Minibinder design against a Moumouvirus ankyrin repeat-containing protein

The target is an ankyrin repeat-containing protein from Moumouvirus, possibly a single domain of it.

Target sequence: MINISMINNMEAMNSHTFCKIFPTNQYSDLSDKPIDELPLTFTNVENIFTYLDHGIYFSVVNIPDNANIIKDSISPKWTTNHFTIGQFVNLKNLQAIKHLIESGAKINRPICTKIYYWALQNNCEDIANFFLSNYLTNIFIRSVSHDEE

Starting binder sequence: MSEKAKKLKKMYEEAKKKGMNPAEAMISIRKQILKEYGGKLSAAQEREYAEILFDIIEEDLKNQ

Predicted structure:
């Protein structure tokens, strides 16, 4: 049975949607201060897997239209002081990972390696197998075969 | 090629003979390595074994 709560939290996403991976699903564990007093750094769905080393809890980041956002010049990373956080989604679930990919999260060889370590450290063998199968097969077929032109 | 890489390549070739795809081979090999280390690998060991196996698998698929 698909987790309806997880689906609802993620259904409106596209590759541009702002989001973040957190080490905890509770704001008090992140700081002694209220979260809206700390600058939040975040990314978007397209680049979310770059930041898997930050934890297992995913949330959409909502930025008010009048908020000041500063984009890092090199990394797909933004900073703001004005935001809200959506409901946390536990990424130790293959369907959640697939949904991020379907929403536009990008995969490459370094990302596949990072996901493999992350999945093993989090006891998610099904996620590790999924990325190994899809990453290696896709890349090697494209790079070593002669396709019809 | 290091002794560790030679060992992992041999294990990979044996997994292929058993009909395993690369993902199945990698999982099977990790389970065997875990047994050798008493069921636990450090983060550094996990990274090292995985990097060597990714290189072995990538070279194998390029040569097909």
């Amino acid at each position: 049975m698909i987790n309806i709560s997880m689906i609802n939290n993620m259904e409106a996403m596209n590759s541009h949607t702002f989001c973040k991976i957190f080490p905890t699903n509770q704001y008090s564990d992140l700081s002694d201060k209220p979260i809206d007093e700390l600058p939040l750094t975040f990314t978007n769905v397209e680049n979310i897997f770059t930041y898997l080393d930050h934890g297992i809890y995913f949330s959409v980041v909502n930025i008010p239209d009048n908020a000041n956002i500063i984009k890092d010049s090199i990394s797909p990373k933004w900073t703001t002081n004005h935001f809200t956080i959506g409901q946390f989604v536990n990424l130790k679930n293959l369907q959640a990972i697939k949904h991020l990919i379907e929403s536009g999260a990008k995969i490459n060889r370094p990302i596949c390696t990072k996901i493999y370590y992350w999945a093993l450290q989090n006891n998610c063998e099904d996620i590790a197998n999924f990325f190994l199968s899809n990453y290696l097969t896709n890349i090697f077929i494209r790079s070593v075969s002669h396709d019809e032109e | 090629m290091s002794e560790k890489a030679k060992k992992l390549k041999k294990m990979y070739e044996e997994a292929k003979k058993k009909g395993m795809n690369p993902a199945e081979a990698m999982i099977s090999i990790r389970k065997q390595i875990l047994k050798e280390y008493g069921g636990k690998l450090s983060a550094a060991q996990e990274r090292e074994y995985a990097e060597i196996l990714f290189d072995i698998i990538e070279e194998d698929l390029k040569n097909q």

All structures and binding effects described here are predicted by computation and are not laboratory results.

Round 1. The changes R30→Q and L61→V make a binder that underperforms the starting design in silico by a wide margin. In that design, our current template, R30 on helix 2 lies against target L120, and L61 on helix 3 against target F140. Both replacements are shorter and may fail to reach their partners. The variant has no reliable placement on the target, so we keep the template.

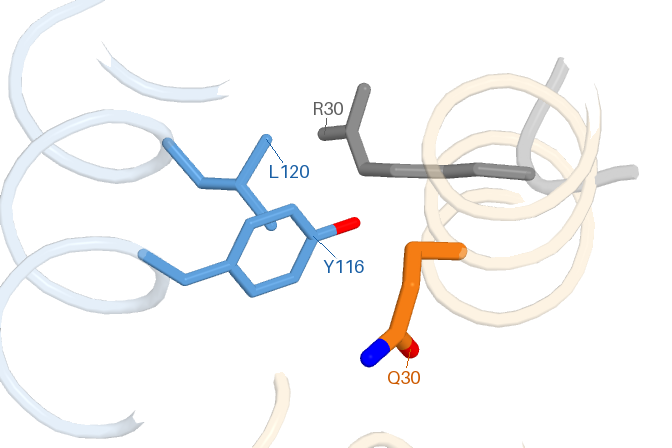
R30→Q near target Y116 and L120, with the old side chain gray, the new one orange and target residues blue. Only one of the repeated predictions is pictured each time, with dashes for its possible hydrogen bonds; a bond that most other predictions lack is treated as absent in the text.

Round 2. With A23→Q, the binder underperforms in silico and is set aside. The methyl group of A23, on helix 2, rests on target L132. Glutamine is longer and polar, probably a poor fit so close to a leucine, and its own contacts cannot be predicted with confidence.

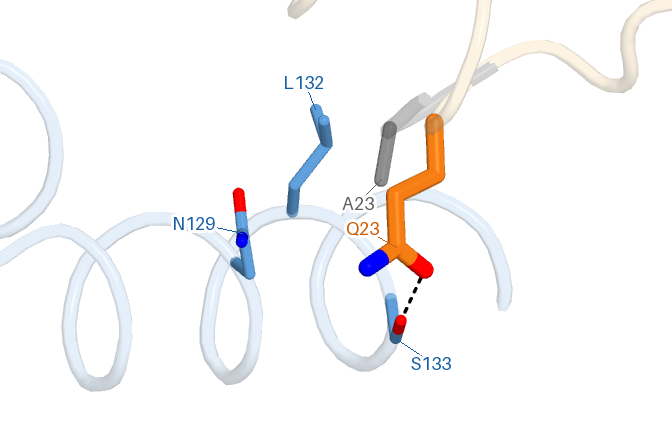
A23→Q beside target N129, L132 and S133.

Round 3. Combining R47→I and F54→Y on helix 3 gives a design that strongly underperforms in silico. The template's R47 leans on target Y117, while F54 sits among target T113, Y116 and L132. Isoleucine loses reach and charge, and tyrosine may bury a hydroxyl without a partner. Either could explain the uncertain binding mode, and neither is kept.

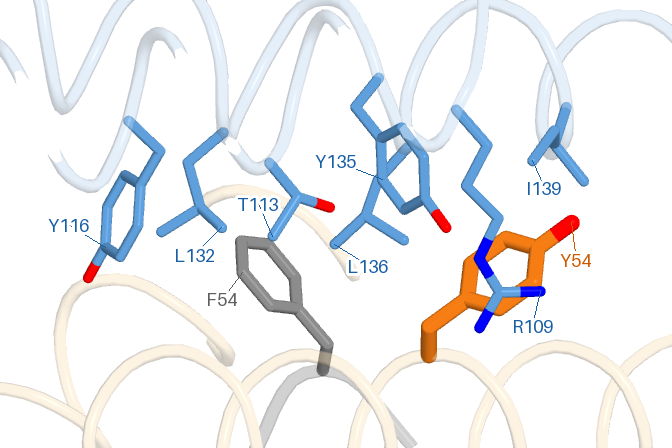
F54→Y among target residues including T113, Y116, L132 and L136.

Round 4. R47→L with K62→R underperforms in silico, leaving the template as it is. Binder K62 has no stable contact with the target and arginine preserves its charge, so suspicion falls on position 47. Leucine may not replace arginine's long side chain against the ring of target Y117, although the paired changes and unresolved pose leave this unproven.

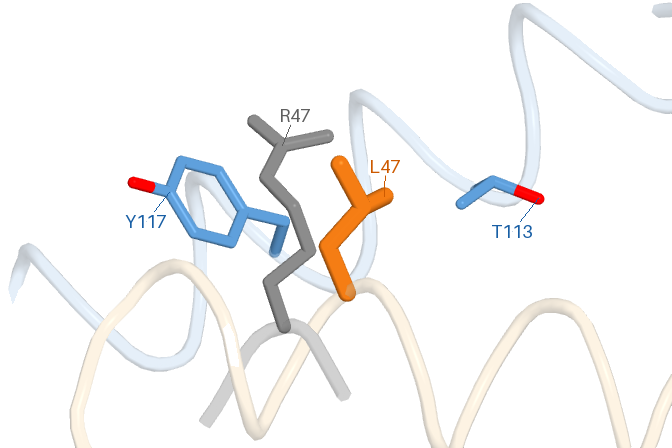
R47→L near target T113 and Y117.

Round 5. Next come E51→W and I57→G, which together underperform in silico and are dropped. Both positions are on helix 3, where E51 only grazes target T113 and Y117, and I57 brushes target L136 and F140. No dependable complex emerges. Tryptophan may crowd the interface, while glycine may weaken the helix and the binder's own packing.

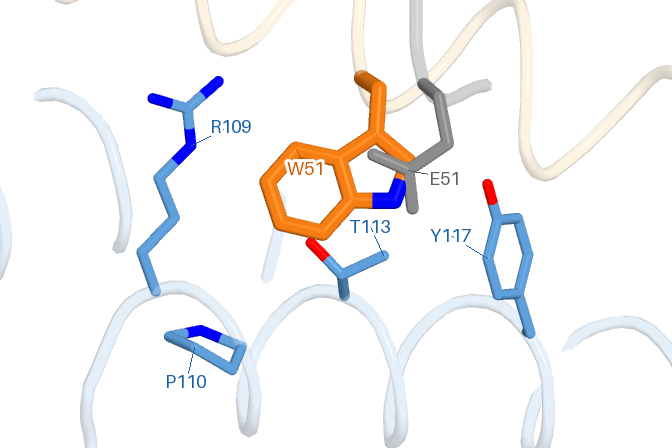
E51→W with target R109, P110, T113 and Y117.

Round 6. A variant carrying E46→P and D55→G underperforms in silico and is discarded. On the template's helix 3, E46 lightly touches target Y117 and L120, and D55 forms a salt bridge with target R109. Glycine cannot make that bridge, and proline lacks the backbone NH used in helical hydrogen bonding. Both could contribute to the poorly defined pose.

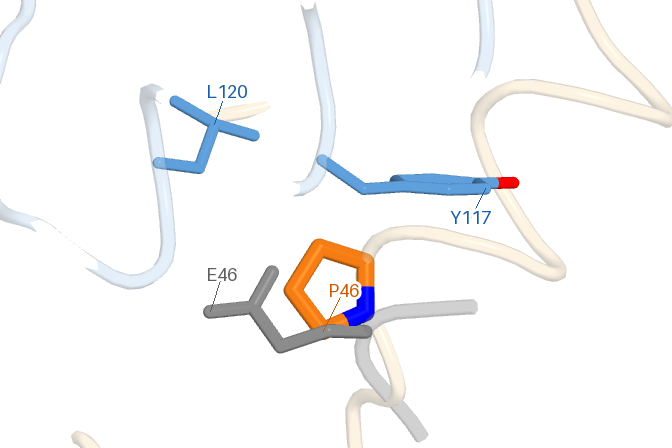
E46→P near target Y117 and L120.

Round 7. When M26→I is paired with E46→Q, the design underperforms in silico, so the template stays. Binder M26, on helix 2, fits against target Y116 and L132. Isoleucine is also hydrophobic, but branches near the backbone and may fit less well than flexible methionine. Glutamine meanwhile removes a charge near target Y117 and L120. The new contacts are too uncertain to separate these effects.

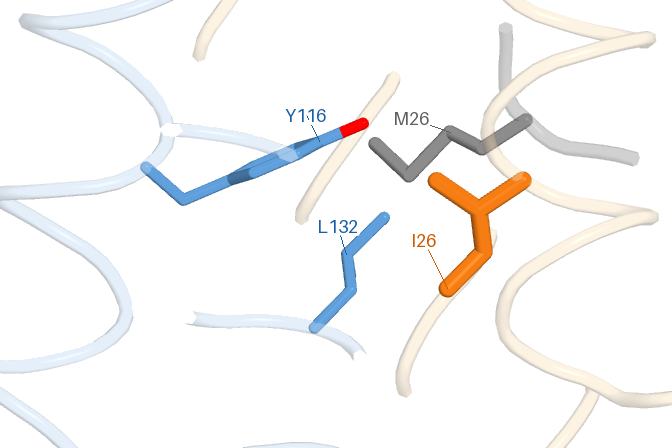
M26→I beside target Y116 and L132.

Round 8. The pair A23→P and E58→A underperforms in silico and goes no further. Binder A23 touches target L132, while E58, on helix 3, pairs with target R109 and lies against F140. Alanine gives up that charge and reach, and a second proline after P22 may distort the start of helix 2. The variant finds no convincing position on the target.

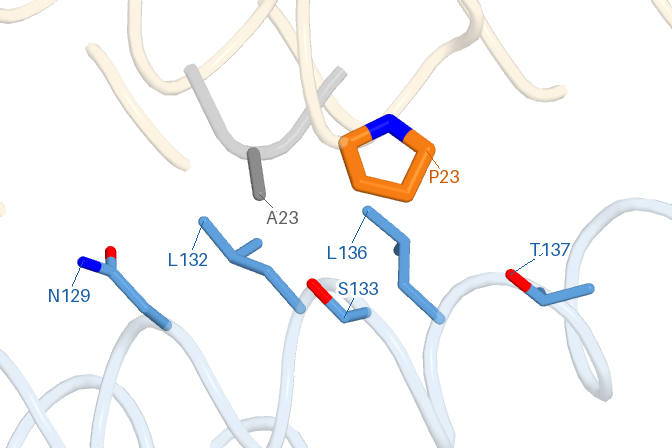
A23→P near target N129, L132, S133, L136 and T137.

Round 9. On its own, P22→M underperforms in silico, and proline is retained. Binder P22 has only a glancing contact with target L136, which does little to explain why the pose becomes unreliable. Proline often suits the first turn of a helix, so its value may lie in shaping helix 2.

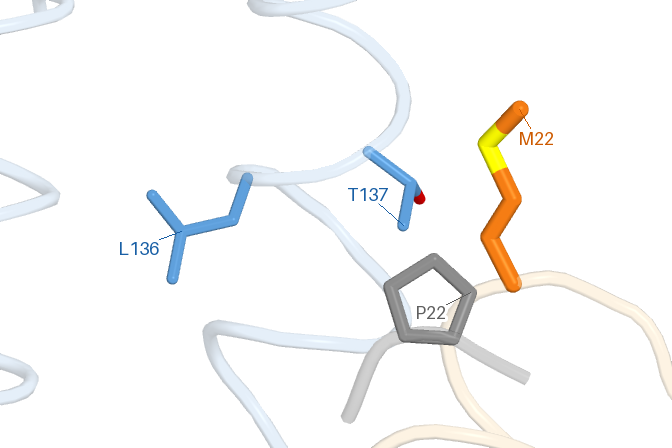
P22→M beside target L136 and T137.

Round 10. With F54→L and L61→K, the binder outperforms the template in silico by a wide margin, and both changes carry forward. The binder shifts on the target. Where F54 met target T113, Y116 and L132, L54 meets L136, and position 61 moves from target F140 to I139. On helix 2, P22 now rests on target T137 and A23 gains target S133. A smaller hydrophobic residue at 54 may let both helices settle differently, while lysine can still pack through its carbon chain. Neither change is tested alone, so the credit is shared.

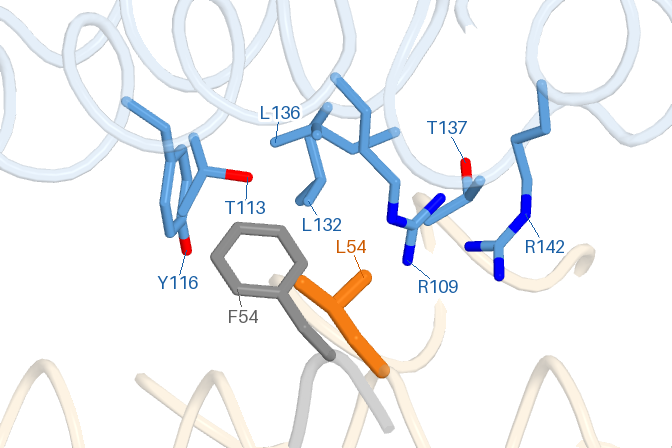
F54→L among target residues including T113, Y116, L132 and L136.

Round 11. R47→Q plus L54→Y underperforms the new template heavily in silico, and both are rejected. In this template, R47 lies against target Y117 and makes a hydrogen bond to it involving the backbone, while L54 contacts target L136. Glutamine shortens the first side chain, and tyrosine returns a large ring to 54. The ring may obstruct the shifted arrangement, but the variant yields no trustworthy pose to check.

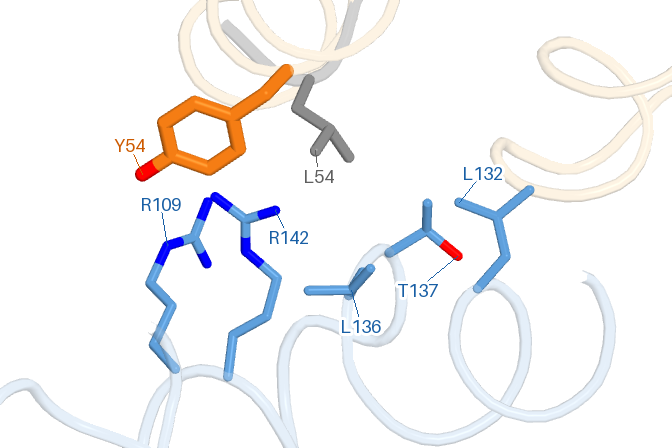
L54→Y laid onto the template's pose, near target R109, L132, L136 and T137.

Round 12. The single change A50→G outperforms in silico and joins the template. Binder A50, on helix 3, presses on target Y117, whereas G50 hardly touches it. Yet binder E51 gains two hydrogen bonds with Y117, one involving the backbone, and binder M26 picks up target Y116. Glycine usually destabilizes a helix, but here removing a methyl group appears to let neighboring residues approach more closely.

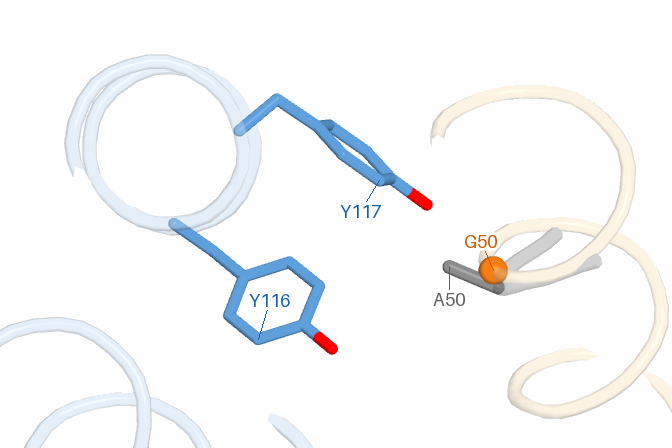
A50→G beside target Y116 and Y117.

Round 13. Making only E46→T, we get a design that underperforms sharply in silico and is not kept. Binder E46 now lies against target L120, presumably through the carbon portion of its side chain. Threonine is shorter, branched near the backbone and less suited to helices. With no secure pose for the variant, lost reach and a disturbed helix are both plausible causes.

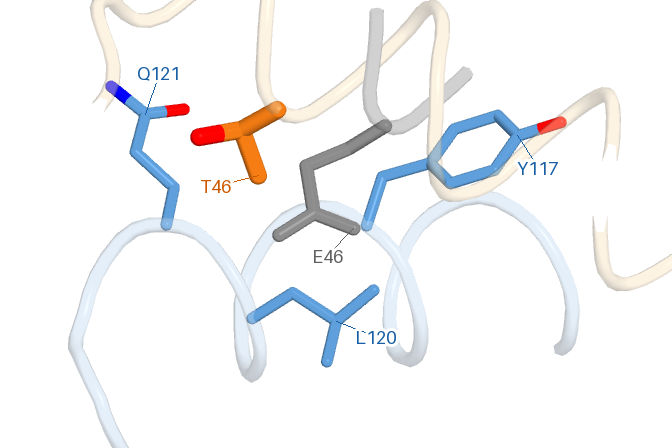
E46→T near target Y117, L120 and Q121.

Round 14. Together, A23→H and E46→W greatly underperform in silico, and the template stands. Binder A23 nestles against target L132 and S133, and E46 against target L120. Both changes add bulky rings, and the predicted complex becomes uncertain. Crowding at 23 would agree with round 2, though tryptophan may also be too large at 46.

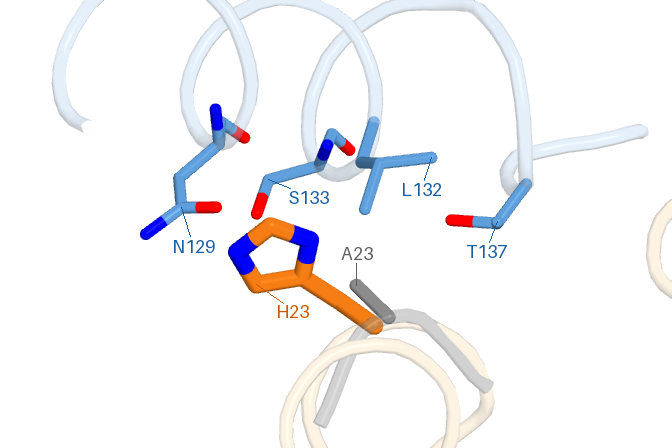
A23→H laid onto the template's pose, near target N129, L132, S133 and T137.

Round 15. A binder with R47→K and L54→T underperforms by a large margin in silico and is abandoned. Lysine keeps the charge but lacks the flat guanidinium group that arginine can offer target Y117. Threonine presents less hydrophobic surface to target L136 than leucine does. No clear binding mode remains, and either loss could be responsible.

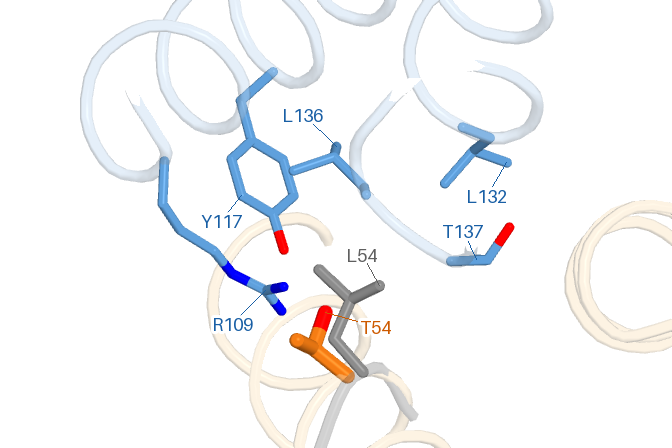
L54→T laid onto the template's pose, near target residues including L132, L136 and T137.

Round 16. In silico, R30→M with E46→A falls far short, underperforming the template, which we keep. Binder R30 and E46 both contact target L120, and R30 also forms a salt bridge with target E125. Methionine cannot supply that charge, and alanine probably cannot reach L120. Weakening this patch from both helices may be why the variant has no settled pose.

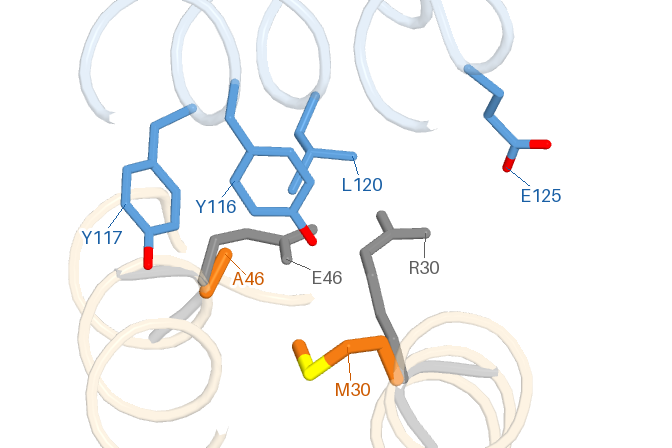
R30→M and E46→A laid onto the template's pose, with target Y116, Y117, L120 and E125.

Round 17. Introducing I27→R and L54→W makes the binder underperform severely in silico, so neither stays. The template's I27, on helix 2, lies against target N129 and L132, and L54 against target L136. Arginine brings a charge to a partly hydrophobic contact, and tryptophan is larger even than the original phenylalanine. Poor fit at either site is possible, but the new contacts cannot be established.

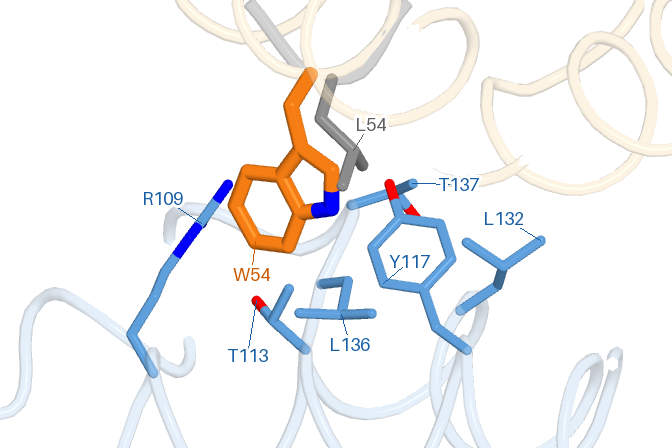
L54→W laid onto the template's pose, near target residues including Y117, L132 and L136.

Round 18. The combination K31→H and E46→H outperforms in silico and becomes the template. On helix 2, K31 has no lasting target contact, whereas H31 hydrogen-bonds to target E125. H46 keeps the contact that glutamate makes with target L120, perhaps because its compact ring covers the leucine well. Binder R30 also gains hydrogen bonds to target Y116 and N129. This richer polar network may explain the gain, which cannot be assigned to either histidine alone.

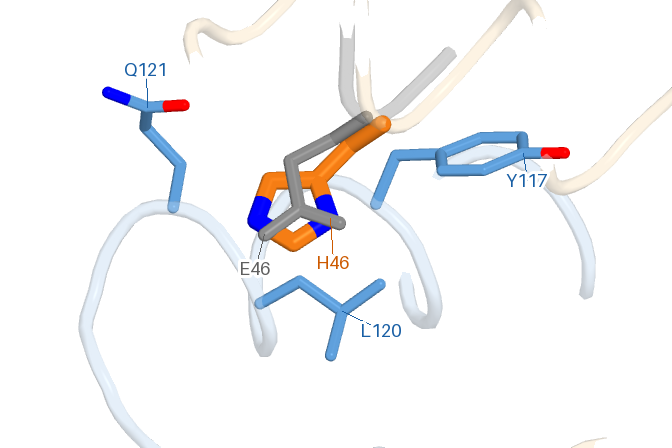
E46→H beside target Y117, L120 and Q121.

The design from round 18 is the best overall. It carries K31→H, E46→H, A50→G, F54→L and L61→K, far outperforms the starting binder in silico, and has a confidently predicted interface.

Final binder sequence: MSEKAKKLKKMYEEAKKKGMNPAEAMISIRHQILKEYGGKLSAAQHREYGEILLDIIEEDKKNQ

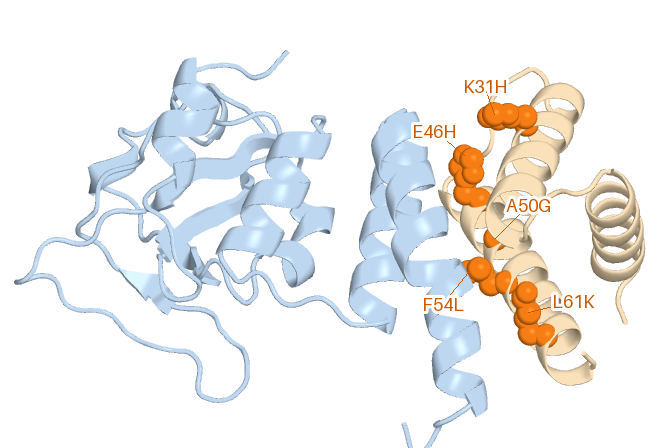
The final complex, with the target pale blue, the binder pale orange and side chains that differ from the start as orange spheres.

The predictions favor a binder that lays two helices across the target's helical surface, with close hydrophobic packing beside a polar network. On binder helix 2, they favor proline at 22 against target T137 and a small alanine at 23 against L132 and S133. Hydrophobic M26 and I27 share target L132 and also reach Y116 and N129, respectively. Arginine suits binder position 30, where it contacts target L120, pairs with E125 and hydrogen-bonds to Y116 and N129. Binder H31 gives target E125 a second partner.

On binder helix 3, the predictions favor histidine at 46 against target L120, with glutamate also workable. Target Y117 is held by the long side chain of binder R47 and the hydrogen bonds of E51, with G50 apparently making room. Binder position 54 does best with a medium-sized aliphatic residue, leucine, against target L136. Binder K61 arrives with that leucine but is not among the final contacts, and neither are the starting salt bridges to target R109.

The clearest things to avoid, each tested alone, are glutamine at binder position 23, methionine at 22 and threonine at 46. The predictions also argue against replacing R30 or R47, putting an aromatic or small polar residue at 54, and adding prolines to the helices, though that evidence comes from paired changes and is less certain.